The target was an EDD domain protein of the DegV family, from Bacillaceae. Its site spanned a partly nonpolar helical surface and a neighbouring stretch of strands and loops bearing polar and charged side chains.

The target had this sequence: MTKKIAWVTDSTATFTKDEQQWLTDNHVYVIPLTVIFGEEQFREGIEITTEEFYKKMSESNVSPSTSQPTLGDFIELYTHLKEHYDEAVAIHVSGELSGTYSTSVQAADMVGFPIHSFDSWIGSFPLKMIVKTGIELYKRGIDIPDILIHLTNLRDKCKLMLLPASLEQLRKSGRVSNFGSFIGNLLQIKPILSFKEGKVHMIEKVRSYSKAENTIIDKFHQSFETGILEEVAVLYAGEKSVADKVVQRMKDKYQELKIEIVPLIPVAGVHTGIGTVGLAWIEK

The starting design was a minibinder of 65 residues: MDYGKWEQIEFLKFKLPDGRTVYIVIYRPRNSSRSRGSILLAIVVYTKDPETGKLTKEIFFVRIR

Modelled complex:
């Protein structure tokens, strides 16, 4: 009998409601992270959309936080999968951003179901593309161990760069690995953040938002010159209009390029603040 | 237990002499760092039946001074 495979990812992959049929057709299960406003809690993509999250964040006096899916949530999901599938591949947001990956691994061990856990080292649009790539490789008859090798190579080519809106909120979060190395609090700086080996790093400091926008577009251009997979995502925290300048600049410069406009995942946006913009893409 | 208000801080696995596997998961309250000189913990113990694989769960609340 042919093995039946389930795919697991989390809400940081930014699958939309328009993609729900595709998820069902491909046996993809999305476990939600939780967003927290004081005593209120909402499961991402089930009880609150990302747009609703940023609206609530902008109107709330309480600073929001996020939490990973619980061990119980994963046990419940994996117990269900064990009853209906022969094995699964679980692909999650960076273990350096969230305990989601480690909790998935723990639940897999507890349930005793063959689950191949993969730390994507990223989130957002690149995580979605890693999931889609894994599924496409499987449909071509490639075995799971070889798929995981391909995904390991792919994750090294994923780029995600952010221009955070708030340096103070970001500093207090502890999420930037090399923050101390770029001591410059005495000057107005606009840091540029990037992912490297699952961790968030400050890669450059500039004096204005305009210069910061130029820098992230220039770094994308370097990748574009050597080749990218299909499309780029413009990321925004808050109203969609936050992305307008970057989107227009990308359209003006790259007339044939497919551009996705994607809200920034709450696990990042709670630290970078409303007004954050970014770019995400995958190099060939 | 409302897991949204708890943060996992420890995960332990060991095997009992009778073949059962035990998992101990320790939680602290999220945003309760303001506790005055004591630590509130939730200790969740899962026991796995070696023959059926079925998990049973018990929850204990413990205050550490």
């Amino acid at each position: 009998m042919t093995k039946k495979i389930a795919w697991v990812t989390d809400s940081t992959a930014t699958f939309t409601k328009d993609e729900q049929q595709w998820l069902t057709d491909n046996h993809v299960y999305v476990i939600p992270l939780t967003v927290i406003f004081g005593e209120e809690q909402f499961r991402e993509g089930i009880e609150i959309t990302t747009e609703e999250f940023y609206k609530k964040m902008s109107e709330s006096n309480v600073s929001p936080s996020t939490s990973q899916p619980t061990l119980g949530d994963f046990i419940e999901l994996y117990t269900h999968l064990k009853e209906h599938y022969d094995e699964a591949v679980a692909i999650h947001v960076s273990g350096e951003l969230s305990g989601t990956y480690s909790t998935s691994v723990q639940a897999a061990d507890m349930v005793g179901f063959p689950i191949h856990s993969f730390d994507s080292w990223i989130g957002s649009f690149p995580l979605k593309m890693i999931v889609k790539t894994g599924i496409e490789l499987y449909k071509r008859g490639i075995d799971i161990p070889d798929i995981l090798i391909h995904l390991t190579n792919l994750r090294d080519k994923c780029k995600l760069m952010l221009l955070p809106a708030s340096l103070e909120q970001l500093r207090k979060s502890g999420r930037v690995s090399n923050f101390g190395s770029f001591i410059g609090n005495l000057l107005q700086i606009k840091p540029i953040l990037s992912f490297k080996e699952g961790k968030v790093h400050m890669i450059e400091k500039v004096r204005s938002y305009s210069k910061a926008e130029n820098t992230i577009i220039d770094k994308f251009h370097q990748s574009f010159e050597t080749g990218i997979l299909e499309e780029v995502a413009v990321l925004y925290a808050g109203e969609k209009s936050v992305a307008d300048k970057v989107v227009q600049r990308m359209k003006d410069k790259y007339q044939e390029l497919k551009i996705e406009i994607v809200p920034l995942i709450p696990v990042a946006g709670v630290h970078t603040g409303i007004g954050t913009v970014g770019l995400a893409w995958i190099e060939k | 237990m409302d897991y949204g208000k708890w943060e996992q801080i420890e995960f332990l696995k060991f095997k009992l002499p009778d073949g059962r596997t035990v998992y101990i998961v320790i939680y602290r309250p999220r945003n309760s760092s303001r506790s005055r000189g004591s630590i509130l913990l939730a200790i969740v113990v899962y026991t796995k039946d070696p023959e059926t694989g079925k998990l049973t769960k018990e929850i204990f609340f413990v205050r550490i001074r």

All structures and effects on binding described here were computed rather than measured.

In the starting model, the binder's strands lay against the target's helices. Binder residues Phe11, Tyr23, Tyr46 and Leu55 gathered around target Met110, while Phe11 and Val25 met target Leu71. Near the binder's amino terminus, Asp2 hydrogen-bonded to target Gln41 and Tyr3 rested on target Thr70. Each round made one mutation in the incumbent, the best design up to that point.

In the first round the binder was altered by Y46M, and its predicted grip on the target was greatly loosened. Tyr46, on the third strand, had lain against target Ile75 and Met110. With methionine there, the binder could not be placed on the target with confidence. The broad, rigid ring may have supplied a surface that a flexible chain could not replace, hydrophobic though it was. The starting design remained the incumbent.

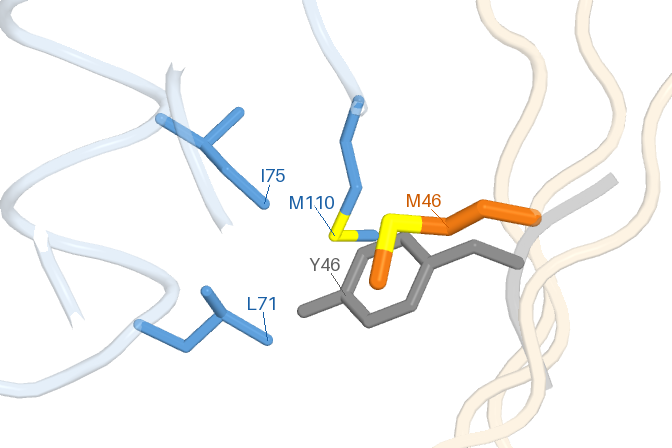
Y46M is shown with the old side chain in gray, the new one in orange, and target Leu71, Ile75 and Met110 in blue. In every panel, a dashed line is a polar contact in that particular model; a bond that most other predictions lack is treated as absent in the text.

It was Y23F that came next, and predicted binding held about level. On the second strand, the ring kept its contact with target Met110, while removal of the hydroxyl ended a hydrogen bond to target Asp109. Contacts were also traded elsewhere: binder Tyr27 gained a hydrogen bond to the backbone of target Gly72, for example, and binder Gln8 lost one to target Gln106. The hydroxyl appeared dispensable, but the mutation offered no advantage and was not kept.

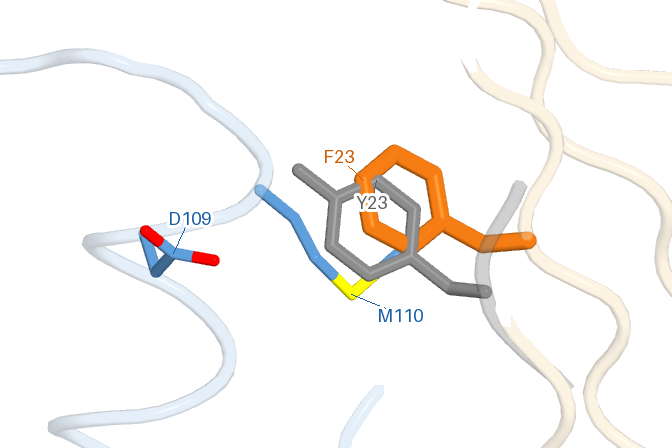
Y23F is shown beside target Asp109 and Met110.

For Q8Y, the computed binding outlook was negative. Gln8, on the first strand, had hydrogen-bonded to target Gln106, and the tyrosine variant found no reliable binding position. A bulky ring may have fitted poorly where a slender amide had served, although there were no new contacts against which to check that reading. Glutamine stayed.

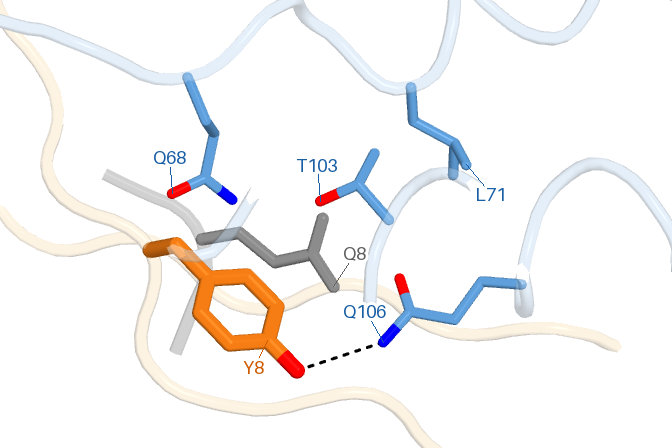
Q8Y is shown among target Gln68, Leu71, Thr103 and Gln106.

The fourth strand was then altered by L55F, which weakened the binder's predicted hold. Leu55 had touched target Met110, and with phenylalanine in its place the arrangement of the complex became uncertain. Since both side chains are nonpolar, size or shape was the likelier difficulty. The mutation was discarded.

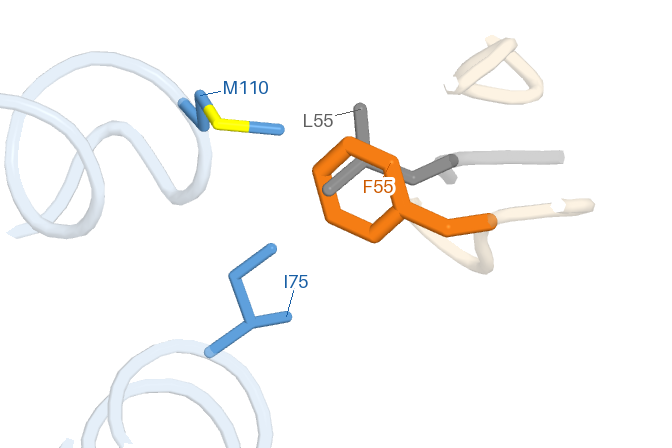
L55F is shown with target Ile75 and Met110.

The next round concerned P29L, and modelled binding improved greatly. Neither proline nor leucine at this second-strand position kept any consistent contact with the target, but the binder shifted on the site. Its Asp2 exchanged the hydrogen bond to target Gln41 for a salt bridge with target Arg43, and its Tyr3 spread onto target Gly72 and Asp73. Binder Gln8 and Phe11 gave up contacts with target Gln106 and Met110, respectively. Proline restricts the backbone and lacks the amide hydrogen used in strand pairing, so its removal may have let the sheet settle differently. This variant became the incumbent.

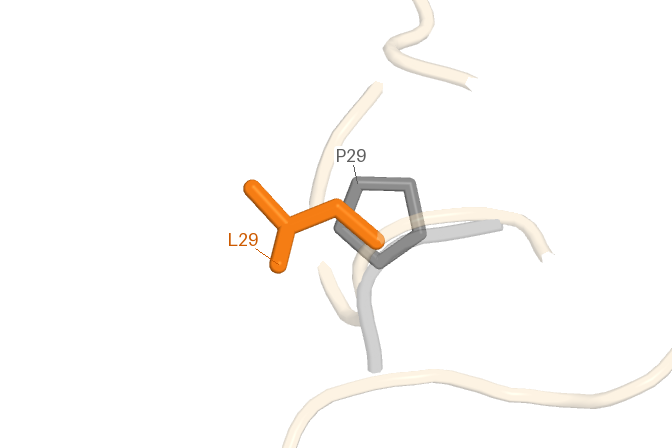
P29L is shown with the old binder laid onto the new pose and no target residue near enough to draw.

With Y3K, the predicted outlook was strongly negative. In its loop, Tyr3 had covered target Thr70, Gly72, Asp73 and Glu76, whereas lysine only grazed Thr70. The binder moved, losing the salt bridge from its Asp2 to target Arg43 and a hydrogen bond from its Gln8 to the backbone of target Leu71. Although the patch was acidic, lysine formed no salt bridge there, which suggested that coverage by a ring mattered more than complementary charge. Tyrosine was retained.

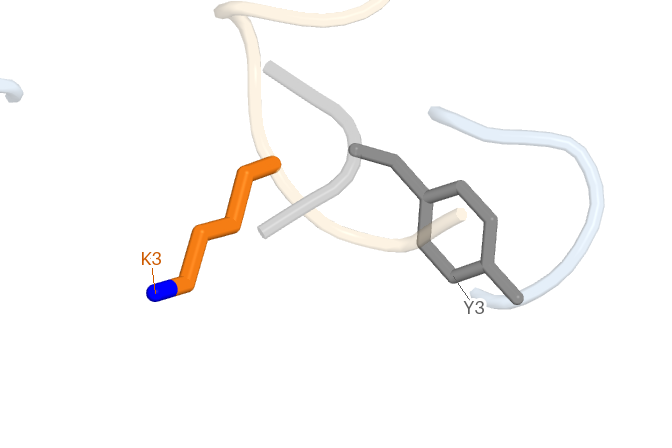
Y3K is shown with the old binder superposed on the new pose and no target residue within drawing range.

The binder was next altered by K54E, and its predicted grip stayed much as it was. This fourth-strand position had no lasting contact with the target before or after, which probably explained why even a reversal of charge was tolerated. The incumbent was unchanged.

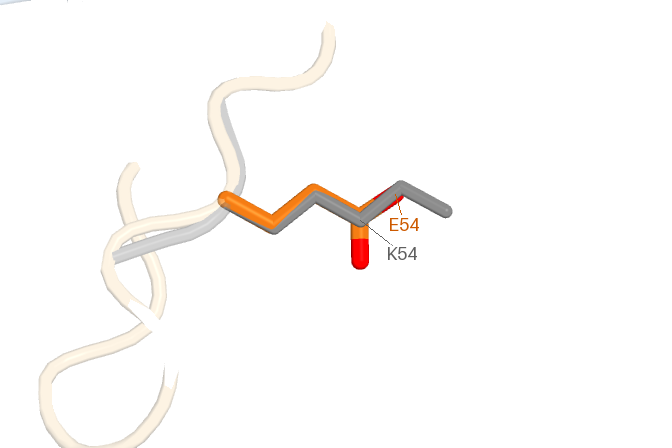
K54E is shown without target residues, none being close enough to draw.

It was Y3T that followed, and computed binding worsened sharply. Threonine still lay against target Thr70 but did not reach Gly72, Asp73 or Glu76. As with lysine, the binder shifted, its Asp2 parted from target Arg43, and its Tyr27 left target Thr70. A long charged chain and a short polar one had thus fared alike, consistent with the tyrosine ring helping to fix the binder's orientation. The variant was set aside.

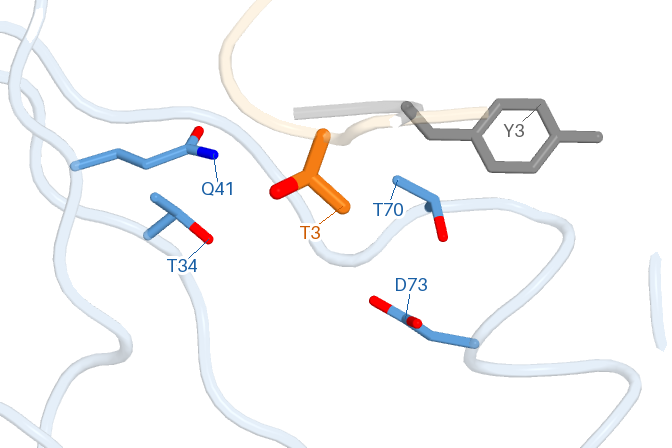
Y3T is shown with target Thr34, Gln41, Thr70 and Asp73, the old binder laid onto the new pose.

For G4L, the modelled outlook was positive. Gly4, in the same loop as Tyr3, had only brushed target Thr34, Gln41 and Arg43. Leucine settled against these and against target Phe42 as well. Polar residues also present carbon surfaces, such as the methyl group of threonine and the stems of glutamine and arginine, and leucine probably filled space beside them that glycine had left empty. G4L joined P29L in the incumbent.

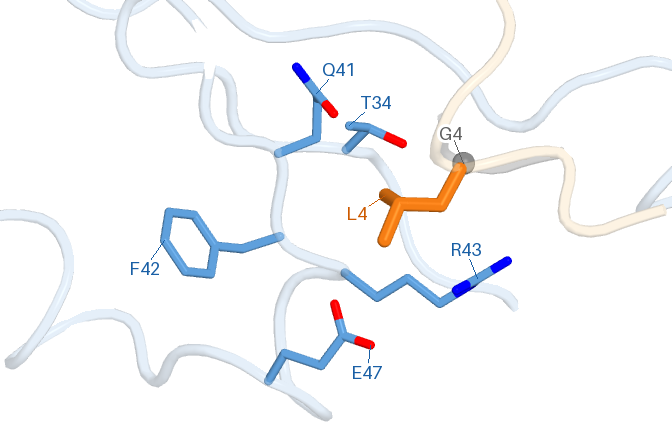
G4L is shown with target Thr34, Gln41, Phe42, Arg43 and Glu47.

When the first strand was altered by W6Y, the predicted grip slackened greatly. Trp6 had made only glancing contact with target Thr70, and tyrosine made none that persisted. Binder Tyr27 also lost Thr70, and binder Asn31 lost a hydrogen bond to the backbone of target Glu39. The slight direct contact did not explain so large an effect; the indole may have supported neighbouring parts of the binder. Tryptophan was kept.

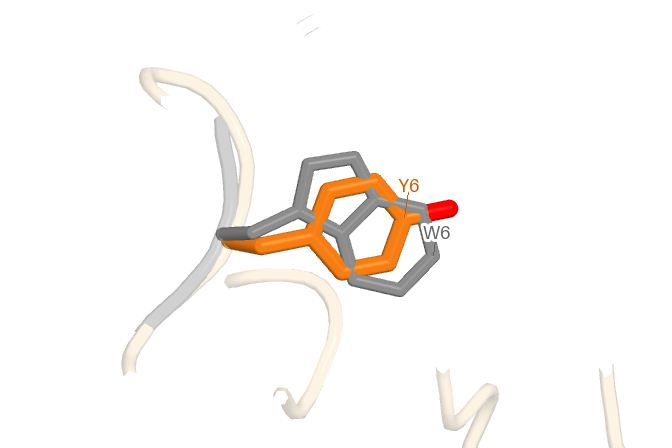
W6Y is shown with the old binder laid onto the new pose and no target residue close enough to appear.

The following round concerned N31R, and predicted binding was about the same. The loop residue Asn31 had rested on target Glu39 and bonded to its backbone. Arginine scarcely reached that glutamate, and the salt bridge to it from binder Arg36 disappeared. An added positive charge near an acid thus created no new pairing, while the lost contacts seemed to cost little. The mutation was not carried forward.

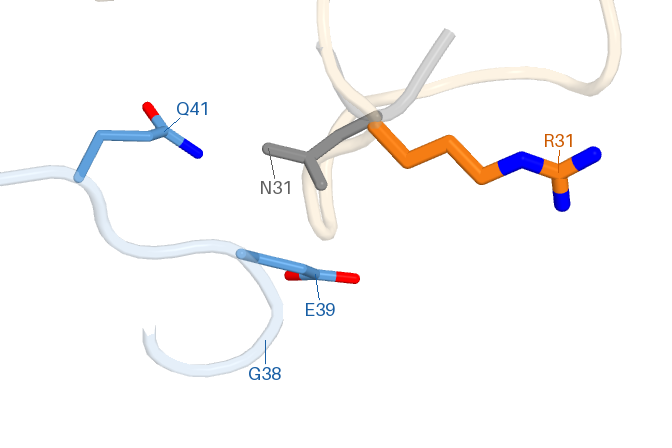
N31R is shown beside target Gly38, Glu39 and Gln41.

With L4D, the computed outlook was far poorer. Of the leucine's target partners, Thr34, Gln41, Phe42 and Arg43, aspartate kept only Gln41, and it brought a negative charge close to target Asp73. Binder Asp2 lost its salt bridge to target Arg43, and binder Tyr3 came away from target Gly72 and Asp73. Lost packing and repulsion plausibly combined to unseat the loop, in keeping with the earlier gain from a nonpolar side chain here. Leu4 remained.

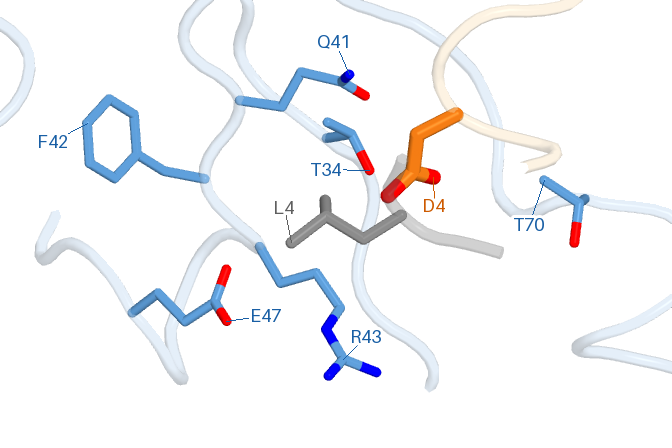
L4D is shown among target Thr34, Gln41, Phe42, Arg43, Glu47 and Thr70.

The binder was then altered by Y23M, and its predicted grip tightened. In the incumbent, Tyr23 had lain against target Met110 without its original hydrogen bond to Asp109. Methionine reached both target Met110 and Leu71, perhaps because its flexible chain followed this nonpolar surface better than a ring could. Phenylalanine, tried in the starting design, had made no such extra contact. Binder Gln8 also closed against target Thr70 and Leu71, and binder Lys13 regained a salt bridge with target Asp109, although binder Tyr46 and Lys57 lost contacts with target Met110 and Glu76, respectively. Y23M entered the incumbent.

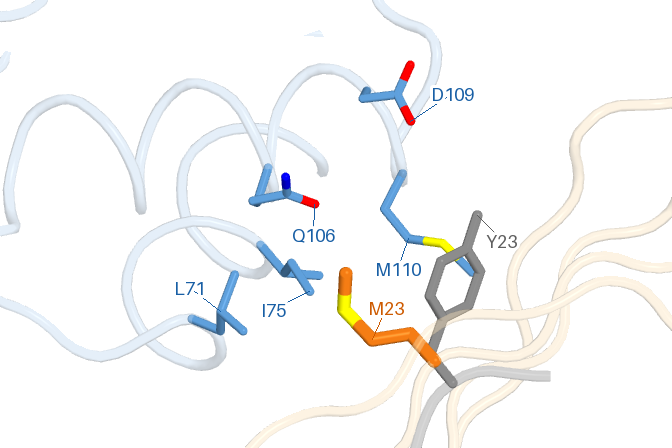
Y23M is shown with target Leu71, Ile75, Gln106, Asp109 and Met110.

It was K48I that was tried next, and modelled binding deteriorated severely. Lys48, on the third strand, had lain along target Met110 and hydrogen-bonded to the backbone of target Asp109 and Met110. The isoleucine variant yielded no dependable complex. Carbonyls near the end of a helix are often free to accept hydrogen bonds, and the likely loss was a donor for them, which isoleucine's side chain could not supply. Lysine was retained.

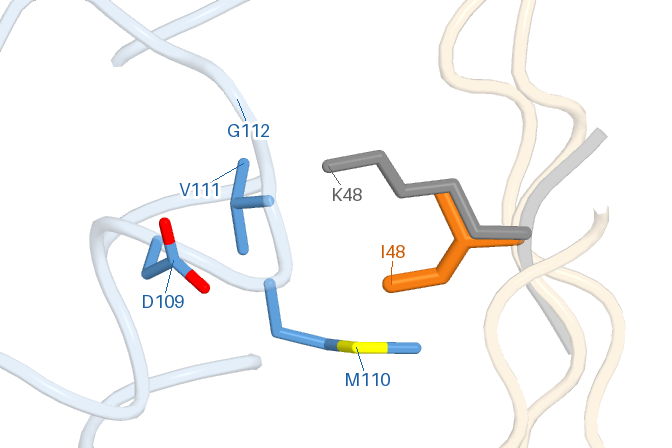
K48I is shown with target Asp109, Met110, Val111 and Gly112, the variant laid onto the earlier design's pose.

The best design overall carried G4L, Y23M and P29L. Its interface was modelled with confidence, and its predicted binding was far better than that of the starting design.

Its sequence was: MDYLKWEQIEFLKFKLPDGRTVMIVIYRLRNSSRSRGSILLAIVVYTKDPETGKLTKEIFFVRIR

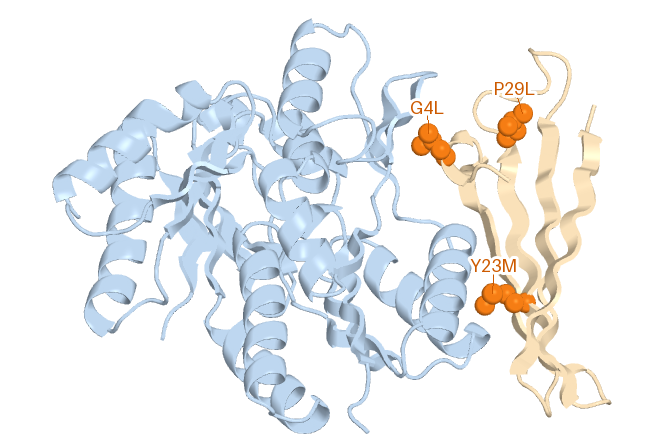
The whole final complex is shown with the target in pale blue, the binder in pale orange, and the side chains that differ from the start as orange spheres.

The predictions favoured a binder that held both ends of the site. At one end, the binder's amino-terminal loop offered an acid at position 2 to target Arg43, a tyrosine ring at position 3 to target Gly72 and Asp73, and a nonpolar side chain at position 4 to target Thr34 and Gln41 through Arg43. At the other, the binder's strands covered target Leu71, Ile75 and Met110, doing best with flexible methionine at position 23, tyrosine at 46 and leucine at 55. Binder Gln8 and Lys48 added hydrogen bonds to the target's backbone. Tryptophan at binder position 6 and leucine rather than proline at 29 were also favoured, despite little or no direct contact.

The same predictions argued against lysine or threonine at binder position 3, an acid at 4, a smaller ring at 6, the aromatic replacements tried at 8 and 55, methionine at 46, and removal of the hydrogen-bond donor at 48. Extra positive charge near the target's acids brought no predicted gain, whereas well-fitted nonpolar contact did.